# Fitting a minibinder to ubiquitin-fold modifier-conjugating enzyme 1

How does a small helical protein cover a surface that is greasy in some places and charged in others? This site on ubiquitin-fold modifier-conjugating enzyme 1 mixes leucines, prolines and aromatic rings with acidic and basic side chains. A binder has to match the shape of the nonpolar patches while offering partners to any polar groups it takes away from water.

Target sequence: MADEATRKAVSQIPLLKTHAGPRDRALWPQRLKEEYQALIHFVEQNKAADNDWFRLESNADGTRWTGTCWYIHELLRYEFRLEFDIPVTYPDTAPEVAVPELDGKTAKMYRGGKICLTEHFAPLWARNAPRFGLAHLMALGLGPWLAVEIPDLISKGIVVHKERQAEPAAE

Starting minibinder, 75 residues: NFLLEILEDPNLSIEELTYILYALHFQSQQRELRRARRGGGSSSRRRALRRARRERERVKEAVESLIRQRKRRQQ

The predicted pose of the binder on its target:
Amino acid sequence: MADEATRKAVSQIPLLKTHAGPRDRALWPQRLKEEYQALIHFVEQNKAADNDWFRLESNADGTRWTGTCWYIHELLRYEFRLEFDIPVTYPDTAPEVAVPELDGKTAKMYRGGKICLTEHFAPLWARNAPRFGLAHLMALGLGPWLAVEIPDLISKGIVVHKERQAEPAAE
Amino acid sequence: NFLLEILEDPNLSIEELTYILYALHFQSQQRELRRARRGGGSSSRRRALRRARRERERVKEAVESLIRQRKRRQQ
């Protein structure tokens, strides 16, 4: 089972309060503020725990998000870009995260590189809305997907480490 | 602790439980591997790899144990 520090970091992601999506002119700015606060808190905890594994940023109105994630497999560091839009039914519906570099390379993915978090994630998200936000999407959605899929794709030769192709230069 | 309350929810499906356990495993494993990359001689790196592989097996065993426990409660 995961150790106590890991359980504490995930359990301490701030829960969100405002039940508002991007079309709610009055409350979306408040929800968006809550999202950034929770993301900053989670990223800072990850840095302190030596697991700085993702970054996210948004456009001006918080409706289009991009980012990067890093995954360690067999001591090699893999980097993937992330993209998603906030759905009009957010936060009742979780965003569909895309990993464009993997588009078409796994059955656990929809068209456009949208990861398939499947029938198992949606019920978990639904029973916790609006308390779950983008930080929870990373921790409970993307994280588990990476852990299941990336090792398999590497073993099949579908994902190849860039640093092995261009060995890091000595300083 | 919110995640611990979810883990003990009798209405939590085995699939939902599996996702939560993988999330916890992901965080712990990634931290250990990052530390081994940074600090590692070959011995330290080999130990980290063995621990990561063993931890994957422990997560699998924990999930299977919870399935057995739920089956007993339903009988």

Every structure and binding outcome here comes from computation, and none has been measured. Each step makes one or two swaps in the incumbent, the best design so far.

## The surface around target Leu124 and Pro144

Does Leu12Tyr/Tyr19Trp weaken or strengthen the association with the target? Binder Leu12, in a loop, has no lasting contact, while Tyr19 on helix 2 rests against target Leu117, His120 and Pro144.

The pair strengthens the predicted association, and both swaps are kept. Tyr12 lies against target Leu124 and Arg127 and hydrogen-bonds to Asn128. Trp19 keeps the old partners, adds target Phe121 and Trp145, and hydrogen-bonds to the backbone of Leu140. Both new side chains probably bury more surface, though this step cannot divide the credit.

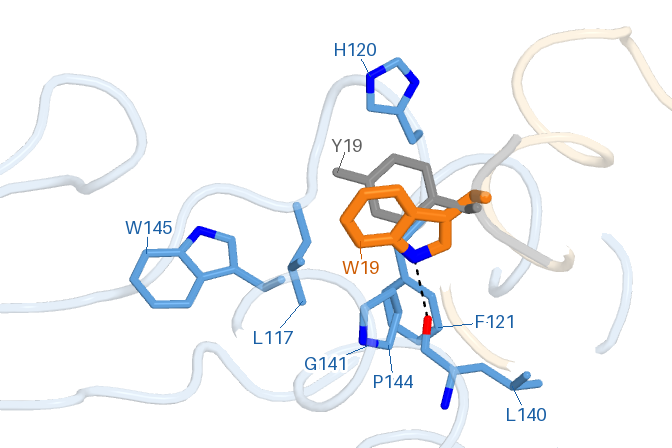
Tyr19Trp, with the old side chain in gray, the new one in orange, and target residues including Leu117, Phe121, Leu140 and Trp145 in blue. Throughout, dashed lines are the polar contacts of just the one model drawn; the description keeps to bonds found in a majority of the models.

Is it true or false that the Glu16Val variant and the incumbent bind about equally? Binder Glu16, on helix 2, touches target Pro123 and hydrogen-bonds to the backbone of Leu124.

False; the variant is predicted to bind better and becomes the incumbent. Val16 sits against the target's Leu124. A compact nonpolar group may suit this patch better than a carboxylate, which is costly to strip of water.

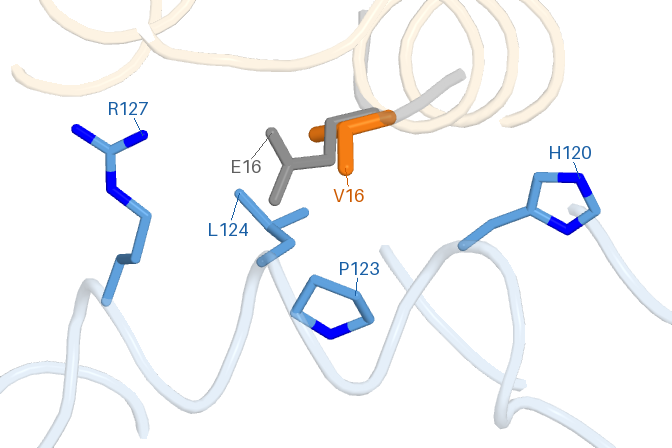
Glu16Val beside target His120, Pro123, Leu124 and Arg127.

## The loop at target Glu74

Can the Arg53Asn variant out-bind the incumbent? Binder Arg53, on helix 3, forms a salt bridge with target Glu74.

No, it falls short in the prediction, and Arg53 stays. Asn53 finds no regular partner, and binder Leu49 loses touch with target Leu75. Asparagine is short and neutral, so the missing charge pair is the likely cost.

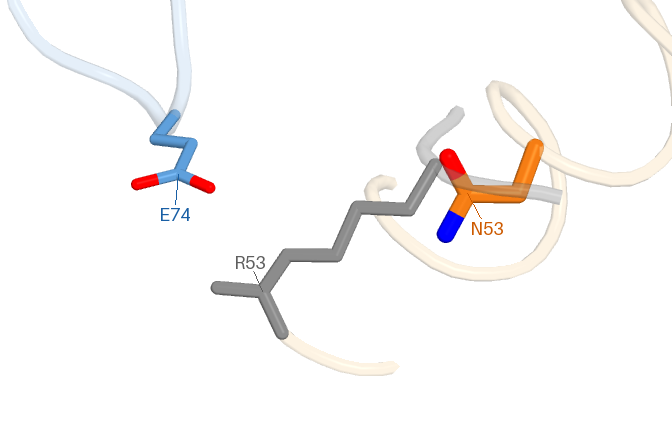
Arg53Asn near target Glu74.

## Along the binder's second helix

Is His25Phe/Gln27Thr a gain, a loss or a wash? Binder His25 only grazes target Ala147, while Gln27 touches target Thr6 and hydrogen-bonds to Asn51.

It is a predicted gain, and both swaps carry forward. Phe25 settles onto target Ala147. Thr27 keeps the Thr6 contact without the hydrogen bond, and binder Arg31 now leans on target Asn51 while leaving Ala49. Better nonpolar packing may outweigh the lost bond, but either swap could be responsible.

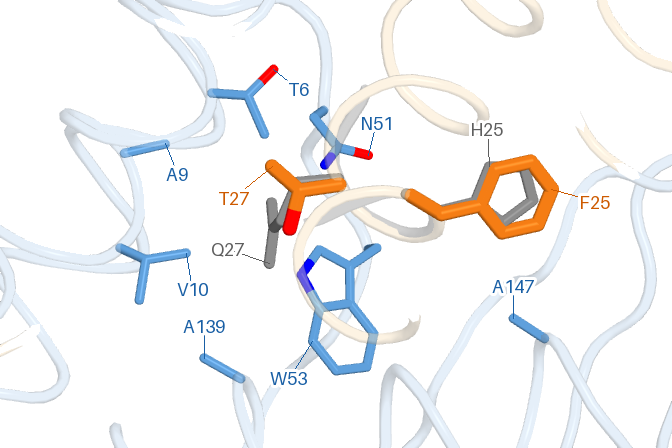
His25Phe/Gln27Thr with target residues including Thr6, Asn51 and Ala147.

Does Val16Glu reduce the binder's affinity for the target? In the incumbent, Val16 lies against target His120 and Leu124.

Yes, it reduces the computed affinity, so valine remains. The restored glutamate touches target Pro123, Leu124 and Arg127, hydrogen-bonds to the Leu124 backbone and forms a salt bridge with Arg127. These attractive-looking interactions apparently fail to repay the cost of placing a charge on a largely nonpolar patch.

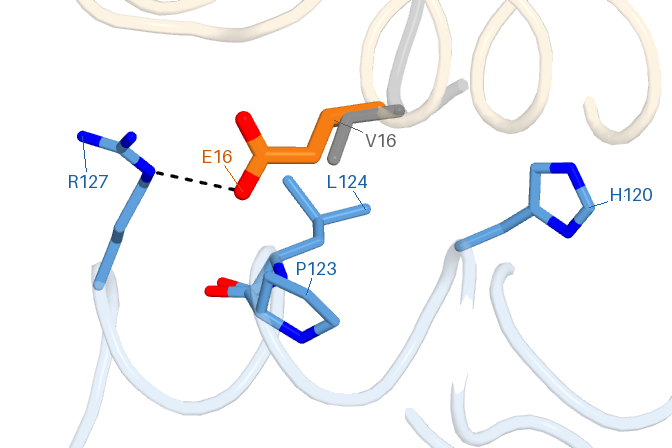
Val16Glu beside target His120, Pro123, Leu124 and Arg127.

Does Phe25Tyr/Gln29Phe strengthen binding? Binder Phe25 rests on target Ala147, and Gln29 just brushes target Tyr71.

No, predicted binding gets much weaker, and the pair is dropped. Tyr25 contacts target Met1 and Ala2 instead of Ala147, Phe29 holds on to nothing, and binder Phe26 loses target Leu146. The added hydroxyl may disfavor the ring's old position, or the new phenylalanine may disturb its neighbors.

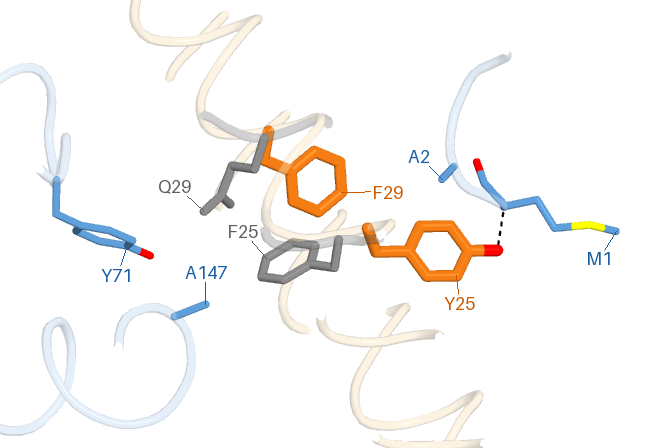
Phe25Tyr/Gln29Phe with target Met1, Ala2, Tyr71 and Ala147.

## The edge at target Arg7

Does Leu4Asp weaken or strengthen the association? Binder Leu4, on helix 1, makes no consistent contact with the target.

It does neither in the prediction, and the incumbent keeps Leu4. Asp4 forms a salt bridge with target Arg7. Water competes well for exposed charges, which may be why the new pair brings no clear benefit.

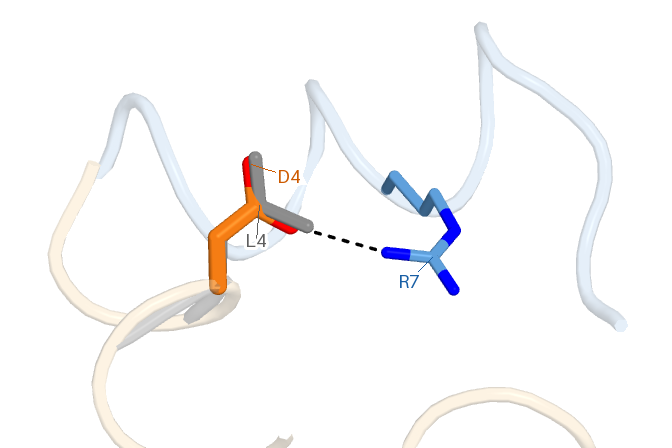
Leu4Asp near target Arg7.

## The pocket at target Phe121 and Trp145

Is it true that the Trp19Tyr variant binds about as well as the incumbent? Binder Trp19 contacts target Leu117, His120, Phe121, Pro144 and Trp145 and hydrogen-bonds to the Leu140 backbone.

No, it is predicted to bind worse, and Trp19 stays. Tyr19 still makes the hydrogen bond but misses target Leu117 and Trp145, and binder Tyr22 loses target Pro144 and Val148. This lone swap shows that tryptophan contributes in its own right, probably because its larger ring system fills more of the pocket.

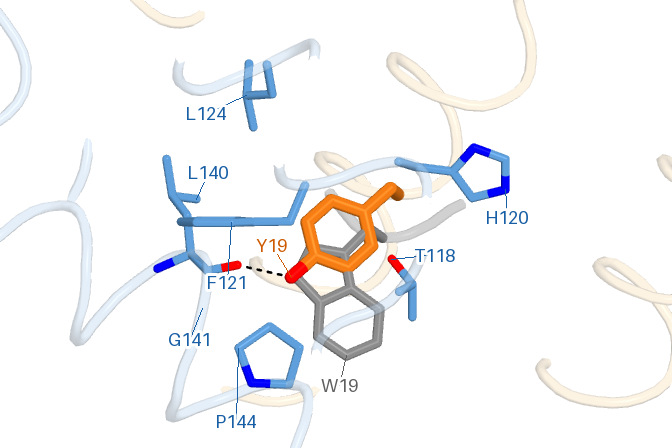
Trp19Tyr among target residues including His120, Phe121, Leu140 and Pro144.

Can Trp19Phe/Arg56Phe out-bind the incumbent? Binder Trp19 occupies the pocket just described. Arg56, on helix 3, touches target Pro151 and hydrogen-bonds to Tyr71 and the Ala147 backbone.

No, its modelled binding falls far short, and neither swap is kept. Phe19 remains in the pocket but lacks the hydrogen bond and the reach to target Leu117 and Trp145. Phe56 has no stable contact. Phenylalanine's side chain cannot replace either residue as a hydrogen-bond donor, so both swaps may contribute.

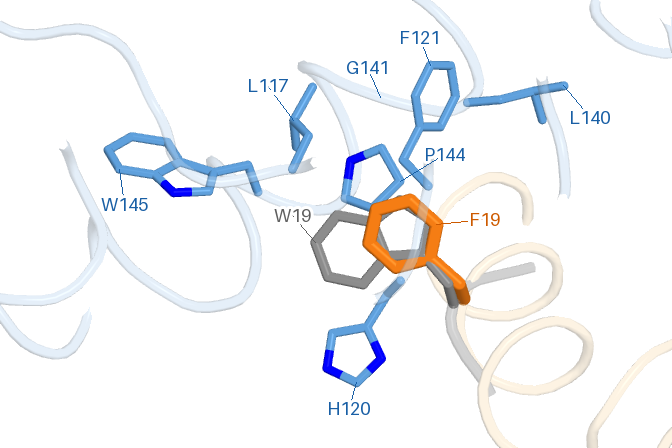
Trp19Phe among target residues including Leu117, Phe121, Leu140 and Trp145.

## The patch at target Ile72 and Leu75

Is Leu33Ile a gain, a loss or a wash? Binder Leu33, on helix 2, leans on target Ile72.

It is a large predicted loss, so leucine stays. Ile33 touches both Ile72 and Leu75 of the target, while binder Tyr22 loses target Pro144. The contacts do not explain a loss this size. Isoleucine branches next to the backbone and may sit less comfortably in this stretch of helix.

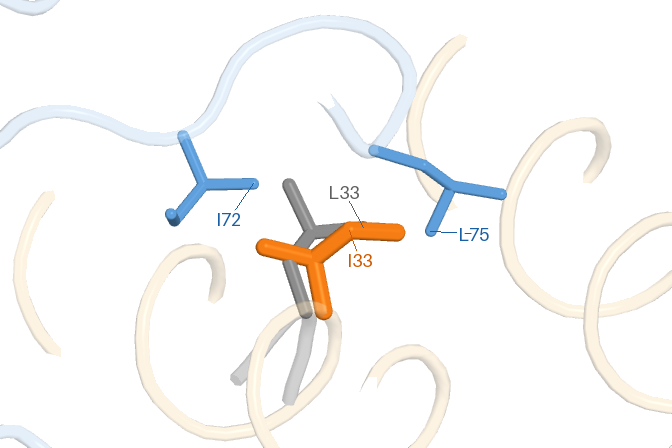
Leu33Ile against target Ile72 and Leu75.

## The basic rim at target Arg127 and Arg131

Does Glu5Trp/Asn11Lys reduce affinity? Binder Glu5, on helix 1, forms a salt bridge with target Arg131, and Asn11 in the following loop makes a backbone hydrogen bond to target Arg127.

Yes, predicted affinity drops, and the incumbent stands. Trp5 gains no lasting foothold, and Lys11 lies against target Arg127 without the hydrogen bond. Removing an acid and adding a base near these arginines is plausibly unfavorable, though the swaps cannot be judged separately.

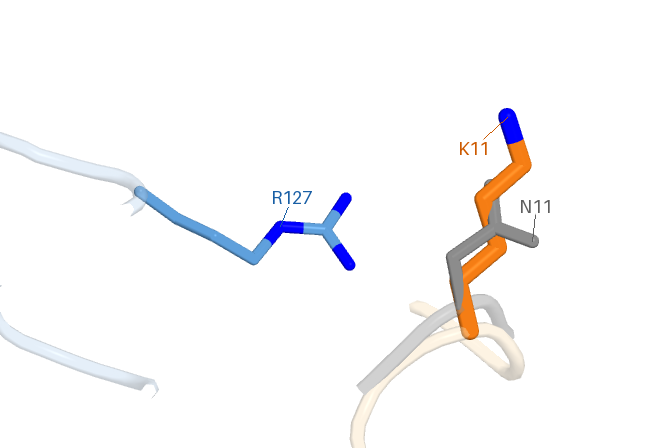
Asn11Lys next to target Arg127.

## The nonpolar surface around target Leu140

Does Ile20Tyr strengthen binding? Binder Ile20, on helix 2, sits against target Leu124.

No, binding is predicted to be much weaker, and the swap is discarded. Tyr20 merely skims target Leu140, while binder Phe2 leaves target Val10, Ser11 and Leu15 for Asn128. The bulky ring may fit poorly enough to displace helix 1.

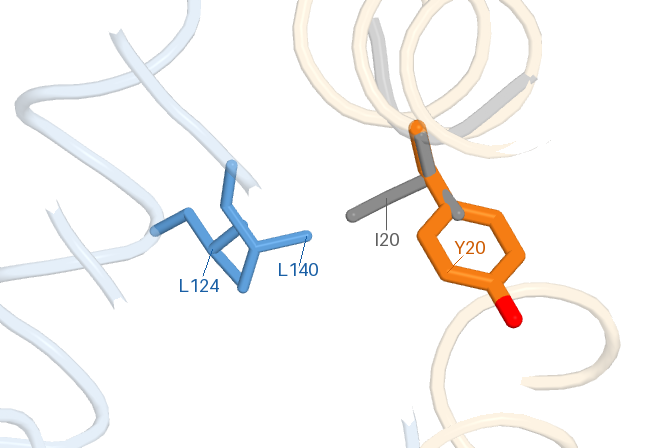
Ile20Tyr with target Leu124 and Leu140.

Does Ile20Met/Ala23Ile weaken or strengthen the association? Binder Ile20 touches target Leu124, and Ala23, a helical turn along, nestles against target Leu140 and Pro144.

It greatly weakens the modelled association and is not kept. Met20 hardly reaches target Leu124, Ile23 retains alanine's partners, and binder Phe2 loses target Val10, Leu15 and His136. Extra bulk at 23 may wedge the surfaces apart, or methionine may lack the shape needed at 20.

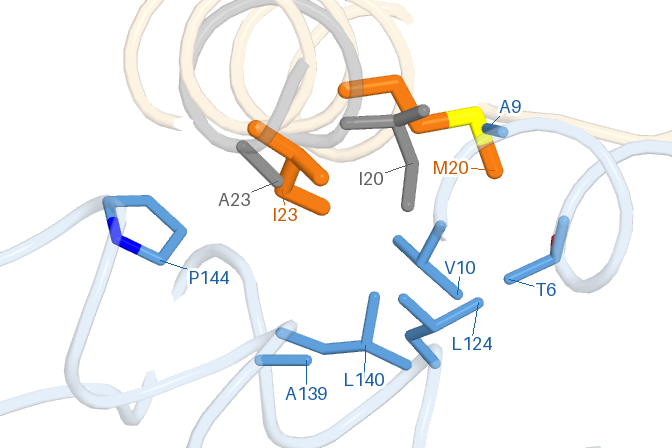
Ile20Met/Ala23Ile with target residues including Val10, Leu124, Leu140 and Pro144.

Is it true or false that Ala23Arg/Leu24Tyr binds about as well as the incumbent? Binder Ala23 meets target Leu140 and Pro144, and Leu24 meets target Thr6 and Val10.

False; predicted binding is far worse, and the incumbent remains. The binder adopts a different placement, with Arg23 only glancing off target Asn46, Ala49 and Asn51, and Tyr24 lacking a steady partner. A long charged side chain probably cannot fit where alanine does, although the tyrosine may share the blame.

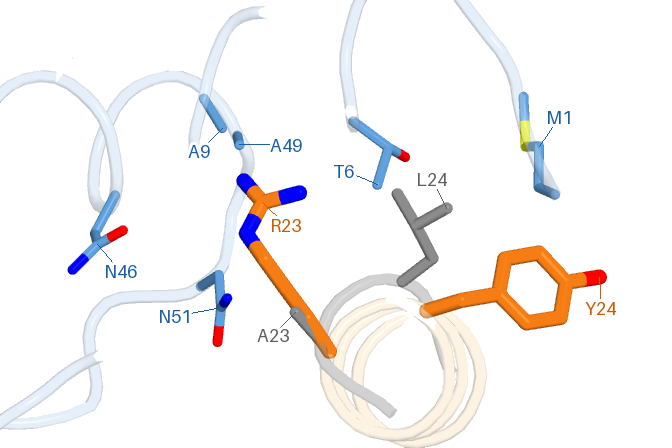
Ala23Arg/Leu24Tyr, with the old binder overlaid on the new placement, near target residues including Thr6, Asn46, Ala49 and Asn51.

## The region around target Asp50 and Tyr71

Can Gln30Leu/Arg45Glu out-bind the incumbent? Binder Gln30, on helix 2, contacts target Tyr71 and Ile72 and hydrogen-bonds to the Ile72 backbone. Arg45, on helix 3, rests on target Leu75.

No, it falls far short in the prediction and is set aside. Leu30 touches target Asn51, Trp53 and Ile72 but cannot form the hydrogen bond, and Glu45 still meets Leu75. Leaving a backbone group unpaired is one likely cost, and reversing a charge near target Glu74 may be another.

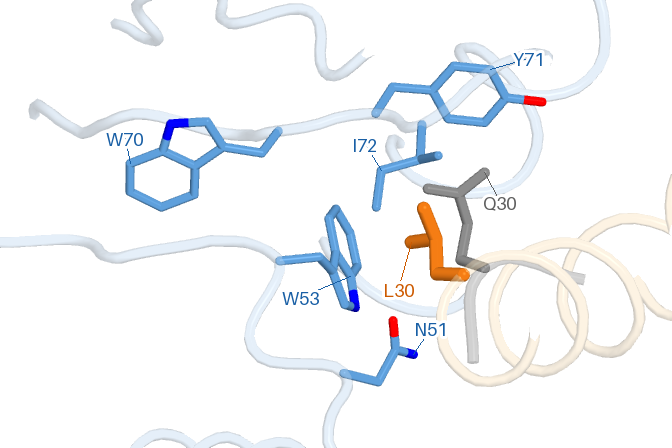
Gln30Leu with target Asn51, Trp53, Trp70, Tyr71 and Ile72.

Is Arg35Tyr/Arg56Met a gain, a loss or a wash? Binder Arg35, on helix 2, forms a salt bridge with target Asp50. Arg56 hydrogen-bonds to target Tyr71 and the Ala147 backbone and touches Pro151.

It is a large computed loss, and both arginines stay. Tyr35 scarcely meets target Asp50, and Met56 has no persistent contact. Binder Tyr22 and Phe25 also lose target Pro144 and Ala147, respectively. The missing polar interactions probably matter, but their separate shares are unknown.

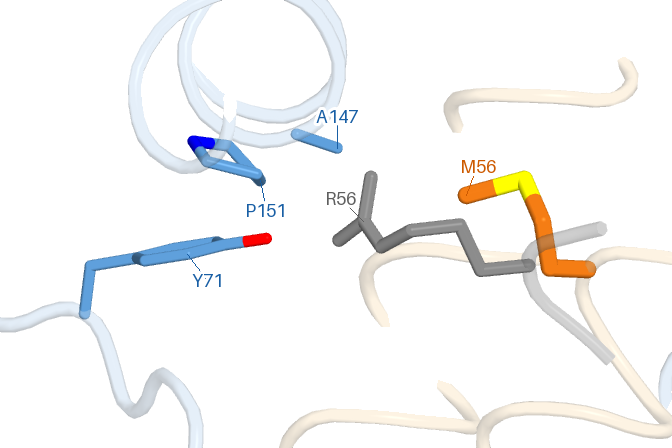
Arg56Met near target Tyr71, Ala147 and Pro151.

## The whole interface

The best design carries Leu12Tyr/Glu16Val/Tyr19Trp/His25Phe/Gln27Thr and is predicted to bind far better than the start, with a confidently modelled interface.

Final sequence: NFLLEILEDPNYSIEVLTWILYALFFTSQQRELRRARRGGGSSSRRRALRRARRERERVKEAVESLIRQRKRRQQ

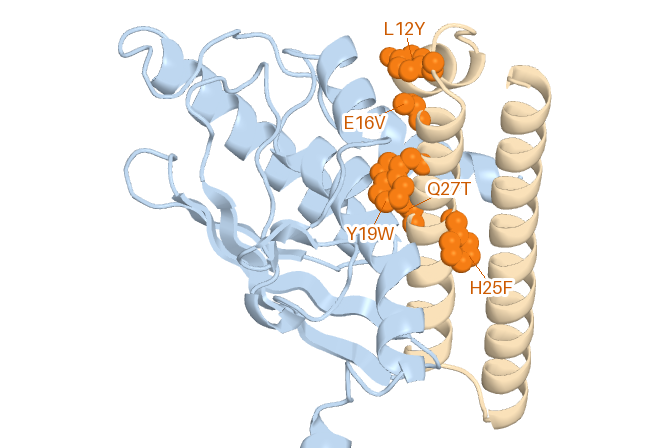
The final complex, with the target in pale blue, the binder in pale orange and the side chains that differ from the start as orange spheres.

The predictions favor a closely fitted nonpolar face on binder helix 2. Single swaps support tryptophan over tyrosine at 19, valine over glutamate at 16, isoleucine over tyrosine at 20 and leucine over isoleucine at 33. Paired swaps give less direct support to a small residue at 23, leucine at 24, and Tyr12, Phe25 and Thr27.

Around that face, they favor polar side chains with specific partners. The clearest case is binder Arg53 opposite target Glu74. Paired swaps also suggest keeping binder Glu5 for target Arg131, Arg35 for target Asp50, Gln30 for the target's Ile72 backbone, and Arg56 for target Tyr71 and Ala147.

The predictions argue against added bulk at binder positions 20 and 23, an acid at 16, and nonpolar replacements for those polar side chains. They also caution against judging a swap by its new contacts alone, since an added salt bridge leaves expected binding unchanged at position 4 and accompanies a loss at 16.